The target is 4a-hydroxytetrahydrobiopterin dehydratase from Dothideomycetes.

Target sequence: MQPKIATGEDENKVKSELEELVSSGWQLDKNEVQVAKTYHLASYRNVKFLSLEIMSRSQLKNHHPVLTTTVSSVTVHWTTHNPPGLTEKDTLMAKYCDNVAEIIGTVDPEESKKCGSAQSQI

Starting nanobody, numbered sequentially along its chain: QVQLQESGGGTVQPGGSLKLSCSAAPELTNDDTIMGWFRQAPGQEREFVAGIVLDDGSTYYADSVKGRFTISRDNAMNAVYLQMNSVKAEDTAVYYCAALIKVPGGGQPTWSFYWGQGTQVTVSS

Modelled complex:
Amino acid sequence: MQPKIATGEDENKVKSELEELVSSGWQLDKNEVQVAKTYHLASYRNVKFLSLEIMSRSQLKNHHPVLTTTVSSVTVHWTTHNPPGLTEKDTLMAKYCDNVAEIIGTVDPEESKKCGSAQSQI
Amino acid sequence: QVQLQESGGGTVQPGGSLKLSCSAAPELTNDDTIMGWFRQAPGQEREFVAGIVLDDGSTYYADSVKGRFTISRDNAMNAVYLQMNSVKAEDTAVYYCAALIKVPGGGQPTWSFYWGQGTQVTVSS
């Protein structure tokens, strides 16, 4: 809607990138100045591989998400604290997550629940 | 803290083979541990090559290496390997071992990530 973009950013570029991310399923929390997305995976091993790729890139870019996993999903949040707000670091990392998730393969939330329930005892 | 040590790098001719090893200290448990290989060529960003789940041996490969590289683990689960076959000039890079470990906390479980120091692979005729 109206993202809080950090001081010193190209606001038009970051806003355009955020609009693309929202159209791909990212949710903007305007009051918390972050974007978040939940990926649903067919298996826990795919949850693990997605997490590996996200965390490796996070370390390389020195830009760290909040990453939460279940047996069948990965939820990732991106924001910048200094200066506070959304930056191109956030949008670039979010796009990286989408690219990796596409390569690994995601499922619809209902497919994830069925597979997760069948494997929940693992 | 986990420390990763790569070995086995060197020079290999195009079409040749090379095997990289990565050992961990202290020894890793199989539970929720994923190990992998990444590589970085000069002037490029570090990229994913291959990953393995230590618990069940499940593997995952970058498209650029599928069919040529094989990631594996030893039965003691304290080392992983990258078998590189049919190597190409574009495989020239520093290869880094990586580990992602889910650490149970008093609250939310967290993921800890570790890099090795890297080993150089050079493909030259």
């Amino acid at each position: 809607m109206q993202p809080k973009i950090a001081t010193g950013e190209d606001e038009n570029k970051v806003k355009s990138e955020l609009e693309e991310l929202v159209s791909s399923g990212w949710q903007l929390d305007k009051n918390e100045v972050q974007v978040a997305k939940t990926y649903h995976l067919a298996s826990y091993r795919n949850v693990k591989f997605l997490s590996l790729e996200i965390m490796s890139r996070s370390q390389l870019k020195n830009h760290h998400p909040v990453l939460t996993t279940t047996v069948s999903s990965v939820t990732v949040h991106w924001t910048t604290h200094n200066p506070p707000g959304l930056t191109e670091k956030d949008t670039l990392m979010a796009k990286y997550c989408d690219n990796v998730a596409e390569i690994i393969g995601t499922v619809d939330p209902e497919e994830s629940k069925k597979c997760g329930s069948a494997q929940s005892q693992i | 803290q986990v420390q990763l040590q790569e070995s086995g790098g060197g020079t290999v001719q195009p079409g040749g083979s090379l095997k990289l090893s990565c050992s961990a200290a202290p020894e890793l448990t199989n539970d929720d541990t994923i190990m992998g290989w990444f590589r970085q060529a000069p002037g490029q960003e570090r990229e994913f090559v291959a990953g393995i789940v230590l618990d069940d041996g499940s593997t995952y490969y970058a498209d650029s290496v599928k069919g040529r590289f094989t990631i594996s683990r030893d039965n003691a689960m304290n080392a992983v390997y990258l078998q590189m076959n049919s190597v190409k000039a574009e495989d020239t890079a520093v290869y880094y071992c990586a580990a992602l470990i889910k650490v149970p906390g008093g609250g939310q479980p967290t993921w800890s990530f570790y890099w090795g120091q890297g080993t150089q692979v050079t493909v030259s005729s």

All structures and outcomes here are computed predictions, and none has been tested by experiment.

Problem: What does K102->F do in the binder's CDR3?

Solution: Predicted affinity decreases. K102 hydrogen-bonds to target Y44, which a phenylalanine side chain cannot do. The design has no reliable pose, so blaming the lost bond is only a guess. The starting sequence remains the template, the best design so far.

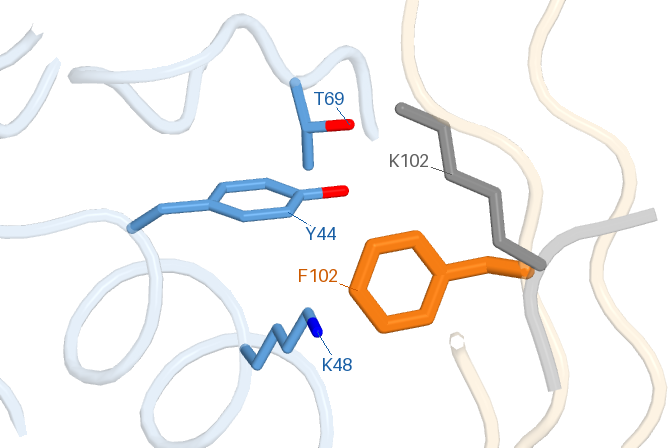
K102->F near target Y44, K48 and T69, with the old side chain gray, the new one orange and target residues blue. Each close-up shows one of several predicted models, with close polar atoms joined by dashes; the discussion ignores those that don't recur across predictions.

Problem: What if K102->F comes together with V53->I in CDR2 and W111->L in CDR3?

Solution: This design scores above the template, and all three substitutions carry forward. I53 keeps valine's contacts with target K48 and F49 and also reaches R45. F102 trades the bond to target Y44 for packing against K48, S51 and T69, while L111, like the tryptophan before it, only grazes the target. Binder D32 gains packing on target K48, and binder Q108 on target T68. Since F102 is disfavored alone, its effect seems to depend on context, but no single substitution can take the credit.

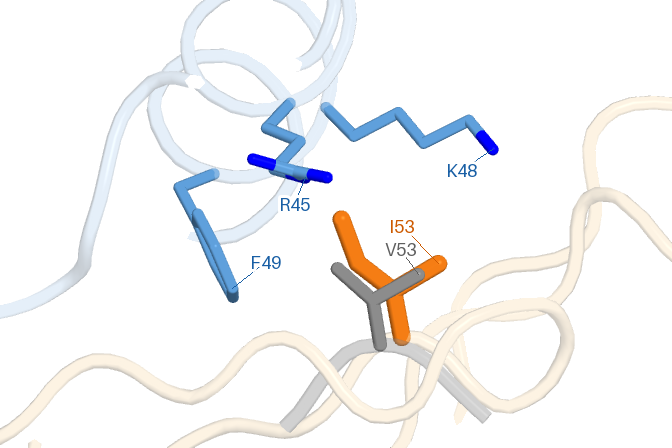
V53->I beside target R45, K48 and F49.

Problem: How do T59->R and Y60->S in CDR2 fare with F113->I in CDR3?

Solution: The calculation strongly disfavors them, and the binder cannot be placed with confidence. In the template, T59 only brushes target F49, but Y60 lies against target F49 and I104, and F113 against target L52, S56 and Q59. Removing both rings plausibly costs hydrophobic contact, though the effects cannot be separated.

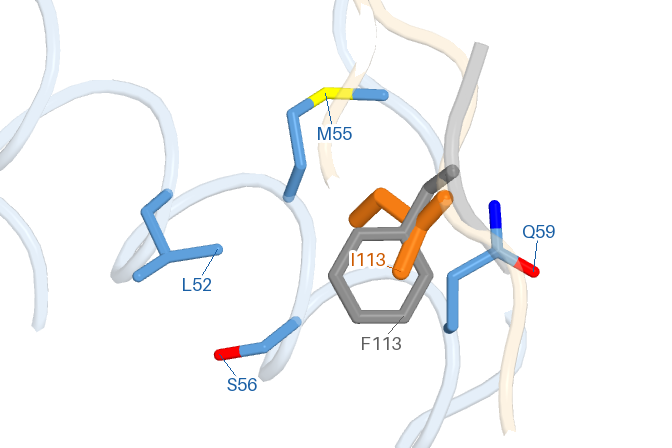
F113->I laid onto the template's pose, with target L52, M55, S56 and Q59.

Problem: What follows from P109->I in CDR3?

Solution: The design scores below the template. A glancing contact with target T69 becomes one with Y44. Binder I34 gains target L52, but the packing of D32 on target K48 and of Q108 on target T68 disappears. Proline's rigidity may help hold the loop in position.

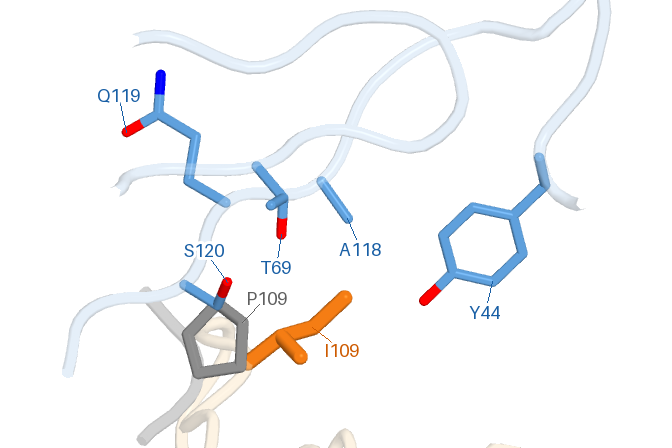
P109->I with target Y44, T69 and A118 to S120.

Problem: How does the calculation respond to D56->Q in CDR2?

Solution: Predicted affinity decreases sharply. D56 forms a salt bridge with target R45, which neutral glutamine cannot keep. The charge probably matters, although no dependable pose emerges to confirm it.

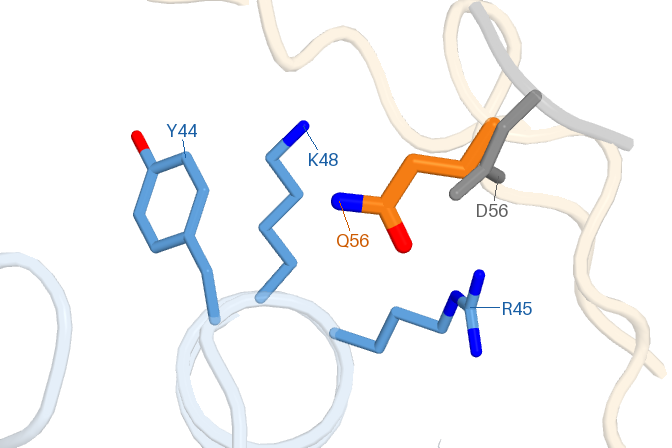
D56->Q laid onto the template's pose, near target Y44, R45 and K48.

Problem: What happens when L111->F puts an aromatic ring back at this CDR3 position?

Solution: The design scores far below the template and has no trustworthy pose. L111 makes only faint contact with target M55 and L67, so its contacts do not explain the drop. Size alone is a doubtful reason, since the starting design accommodates tryptophan here.

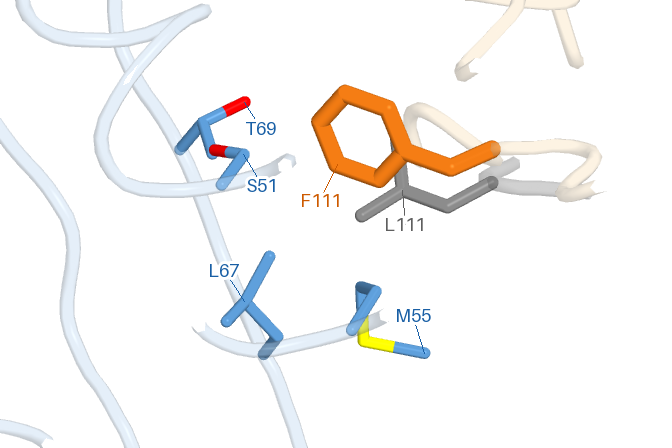
L111->F near target S51, M55, L67 and T69.

Problem: What is the effect of Q108->I in CDR3?

Solution: It is strongly disfavored by the calculation, and the binder's placement becomes uncertain. Q108 rests against target T68, on a strand. A flexible side chain with a polar tip may suit that threonine better than branched, nonpolar isoleucine does.

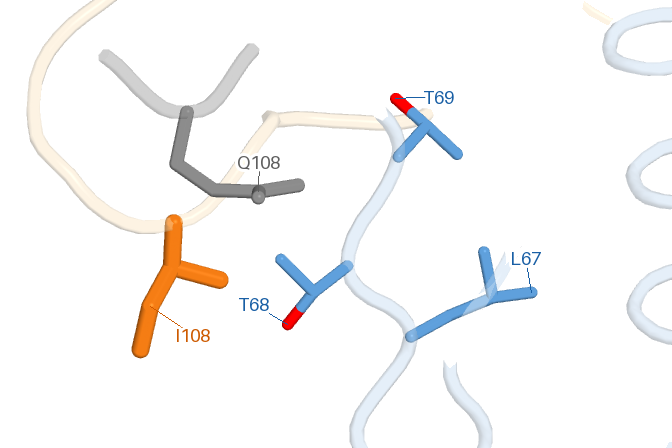
Q108->I beside target L67, T68 and T69.

Problem: Where does D32->S in CDR1 leave the design?

Solution: It scores far below the template, with no convincing pose. D32 hydrogen-bonds to target Y44, forms a salt bridge with target K48 and packs against both. Serine is shorter and uncharged, so it probably cannot sustain this network.

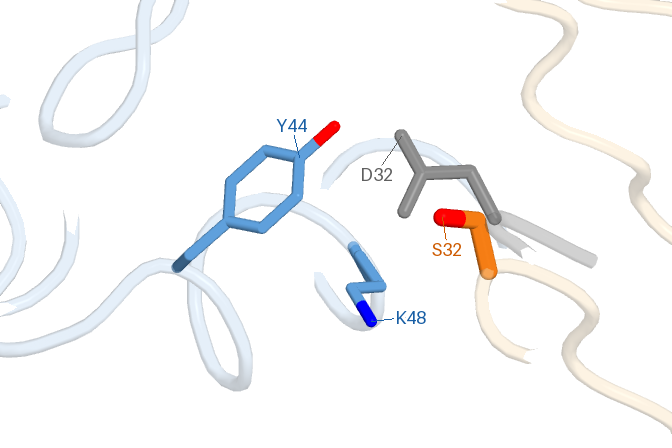
D32->S with target Y44 and K48.

Problem: What comes of combining I53->S, P109->I and F113->L in the binder?

Solution: Predicted affinity decreases greatly. S53 hydrogen-bonds to target K48 but gives up packing across R45, K48 and F49. L113 meets target M55 in place of L52, S56 and Q59, and I109 stays marginal. Elsewhere, binder D55 gains a salt bridge to target K48 and W115 a hydrogen bond to target Q59, while binder D32, F102 and Q108 lose packing. The new polar contacts apparently do not repay the losses.

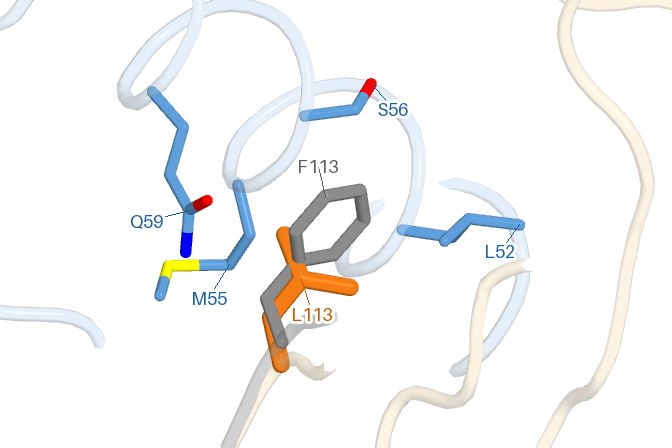
F113->L among target L52, M55, S56 and Q59.

Problem: How does CDR3 take L100->S, F102->W and F113->Y together?

Solution: The calculation heavily disfavors the set and settles on no clear pose. In the template, L100 contacts target S51, L52 and M55, F102 contacts target K48, S51 and T69, and F113 sits farther along the same helix. Serine removes nonpolar surface and the enlarged aromatics may crowd their sites, so any of them could be responsible.

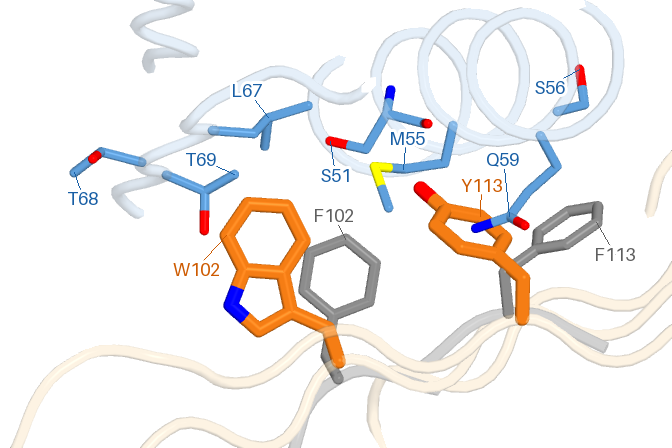
F113->Y and F102->W laid onto the template's pose, with target S51, M55, S56, Q59 and L67 to T69.

Problem: What if Q108->G removes that binder side chain altogether?

Solution: Predicted affinity decreases. The contact with target T68 goes, glycine makes no lasting contact of its own, and binder D32 stops packing against target Y44. With isoleucine also disfavored, glutamine seems to offer a useful mix of reach and polarity.

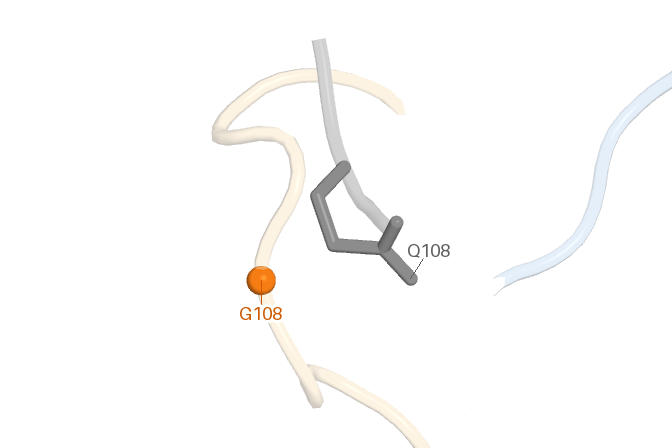
Q108->G with the old binder laid onto the new pose and no target residue close enough to draw.

Problem: How does L100->M, one nonpolar CDR3 residue for another, compare?

Solution: It scores far below the template and yields no reliable pose. Leucine's branched end fits against target S51, L52 and M55. Methionine is longer and more flexible, which suggests that shape matters here as well as hydrophobicity.

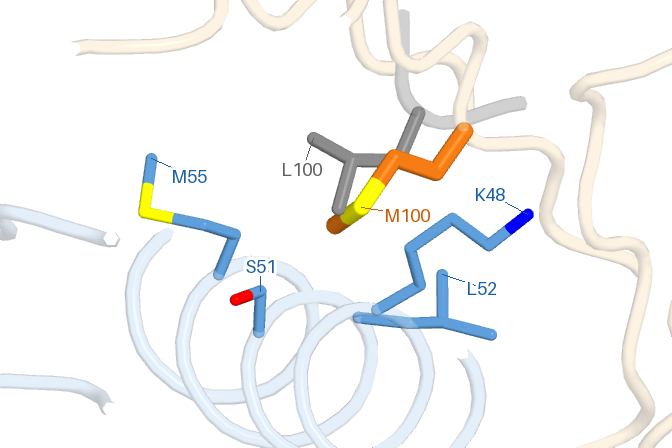
L100->M beside target K48, S51, L52 and M55.

Problem: What does S112->Y do in CDR3?

Solution: Predicted affinity increases, and Y112 joins the template. Neither residue keeps a steady contact with the target, and the only contact change is that binder D32 loses its packing on target K48. The contacts do not explain the gain; an effect on loop shape is one possibility.

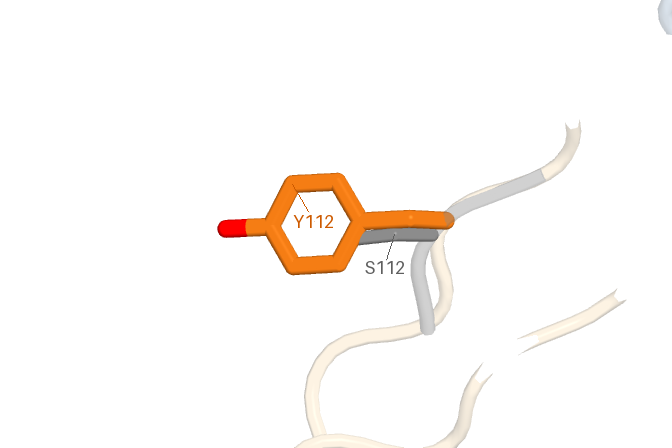
S112->Y, with no target residue near enough to be shown.

Problem: With Y112 in place, what is the result of F113->N next door?

Solution: The design is strongly disfavored by the calculation, and its pose is uncertain. F113 now spans target L52, M55, S56 and Q59. Small, polar asparagine is unlikely to cover that helical face, and this lone substitution points directly to the value of phenylalanine.

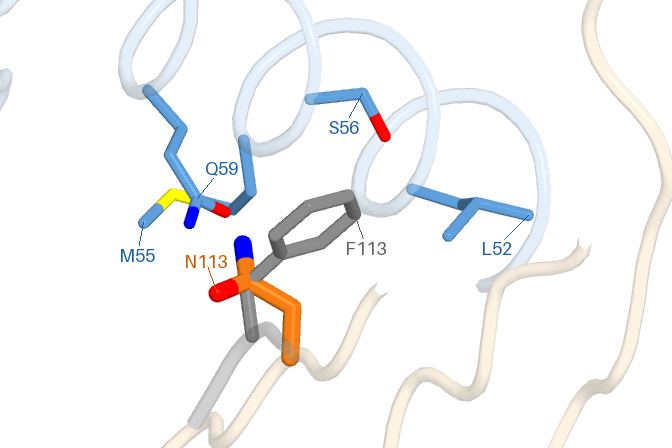
F113->N with target L52, M55, S56 and Q59.

Problem: What about T29->S in CDR1, S58->G in CDR2 and F113->L in CDR3?

Solution: Together they score far below the template. Position 29 has no steady target contact either way, and G58 only skims target R45 and F49, where serine packs on R45. L113 keeps target M55, S56 and Q59 but loses L52. Binder W115 exchanges packing on target L60 for a hydrogen bond to Q59, and binder D56 regains its salt bridge to target R45. Thinner packing is again a plausible cause.

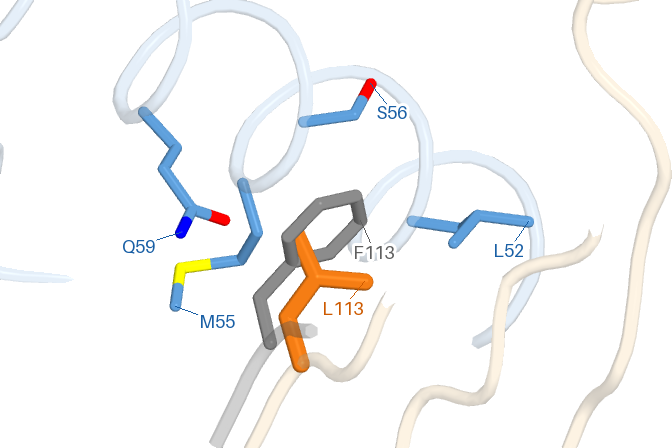
F113->L beside target L52, M55, S56 and Q59.

Problem: How does the binder fare with D31->Y, T59->D and F113->W?

Solution: Predicted affinity decreases steeply. Y31 loses a slight contact with target K48, and position 59 still only brushes target F49. W113 keeps target L52 and M55 but not S56 or Q59, and binder W115 loses target L60. The larger ring may fit the helix poorly, though the charge changes could also contribute.

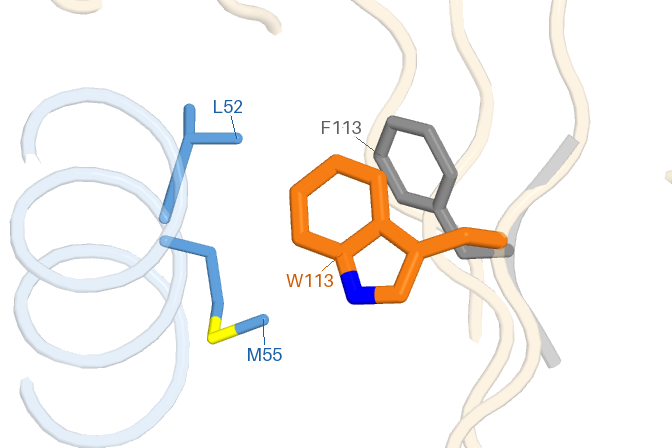
F113->W near target L52 and M55, with the old binder laid onto the new pose.

Problem: What happens when I34->V shortens a CDR1 side chain?

Solution: The calculation favors it, and V34 enters the template. Valine keeps target K48 and F49 and adds L52, although binder E45 loses its salt bridge with target R57. The smaller residue may let the binder settle closer to the helix.

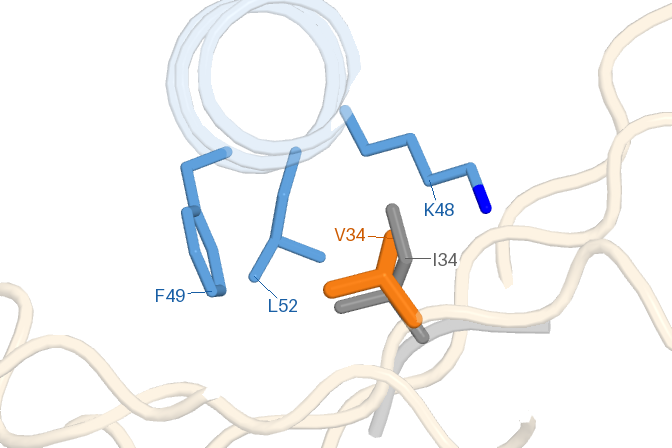
I34->V with target K48, F49 and L52.

Problem: What does I53->L, a change of branching in CDR2, bring?

Solution: The design scores about level with the template, which keeps I53. Leucine packs against the same target residues, R45, K48 and F49, so either isomer seems to fit. Binder D55 adds a salt bridge to target K48 and T59 a backbone hydrogen bond to target R45, without a clear predicted benefit.

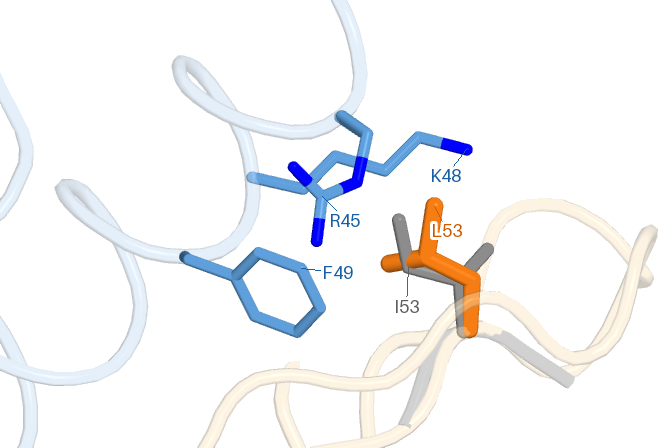
I53->L beside target R45, K48 and F49.

The best design carries I34->V, V53->I, K102->F, W111->L and S112->Y. It scores far above the start, and its interface is predicted with confidence.

Final sequence: QVQLQESGGGTVQPGGSLKLSCSAAPELTNDDTVMGWFRQAPGQEREFVAGIILDDGSTYYADSVKGRFTISRDNAMNAVYLQMNSVKAEDTAVYYCAALIFVPGGGQPTLYFYWGQGTQVTVSS

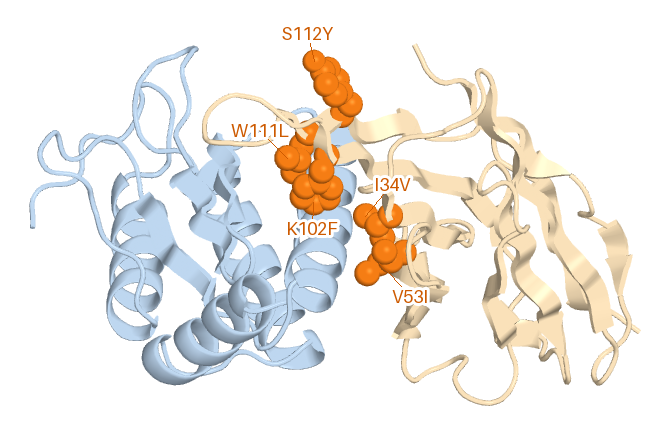
The final complex, with the target pale blue, the binder pale orange and side chains that differ from the start as orange spheres.

The predictions favor a binder that covers the target helix from K48 to L60 with closely fitted nonpolar side chains. They prefer valine at binder position 34, isoleucine or leucine at 53, leucine at 100 against target S51, L52 and M55, and phenylalanine at 113 against target L52, M55, S56 and Q59. Binder F38, F48, Y60 and W115 extend this surface, though none is tested alone. F102 and L111 are favored as part of a set with I53, and Y112 helps without steady target contact.

Around that core, the predictions favor aspartate at binder position 32 for target Y44 and K48, aspartate at 56 near target R45 even though that salt bridge comes and goes, glutamine at 108 for target T68 and T69, and proline at 109. The changes they advise against are neutralizing those aspartates, replacing binder L100, Q108 or F113, placing phenylalanine at 111, and giving up helix packing for scattered polar contacts.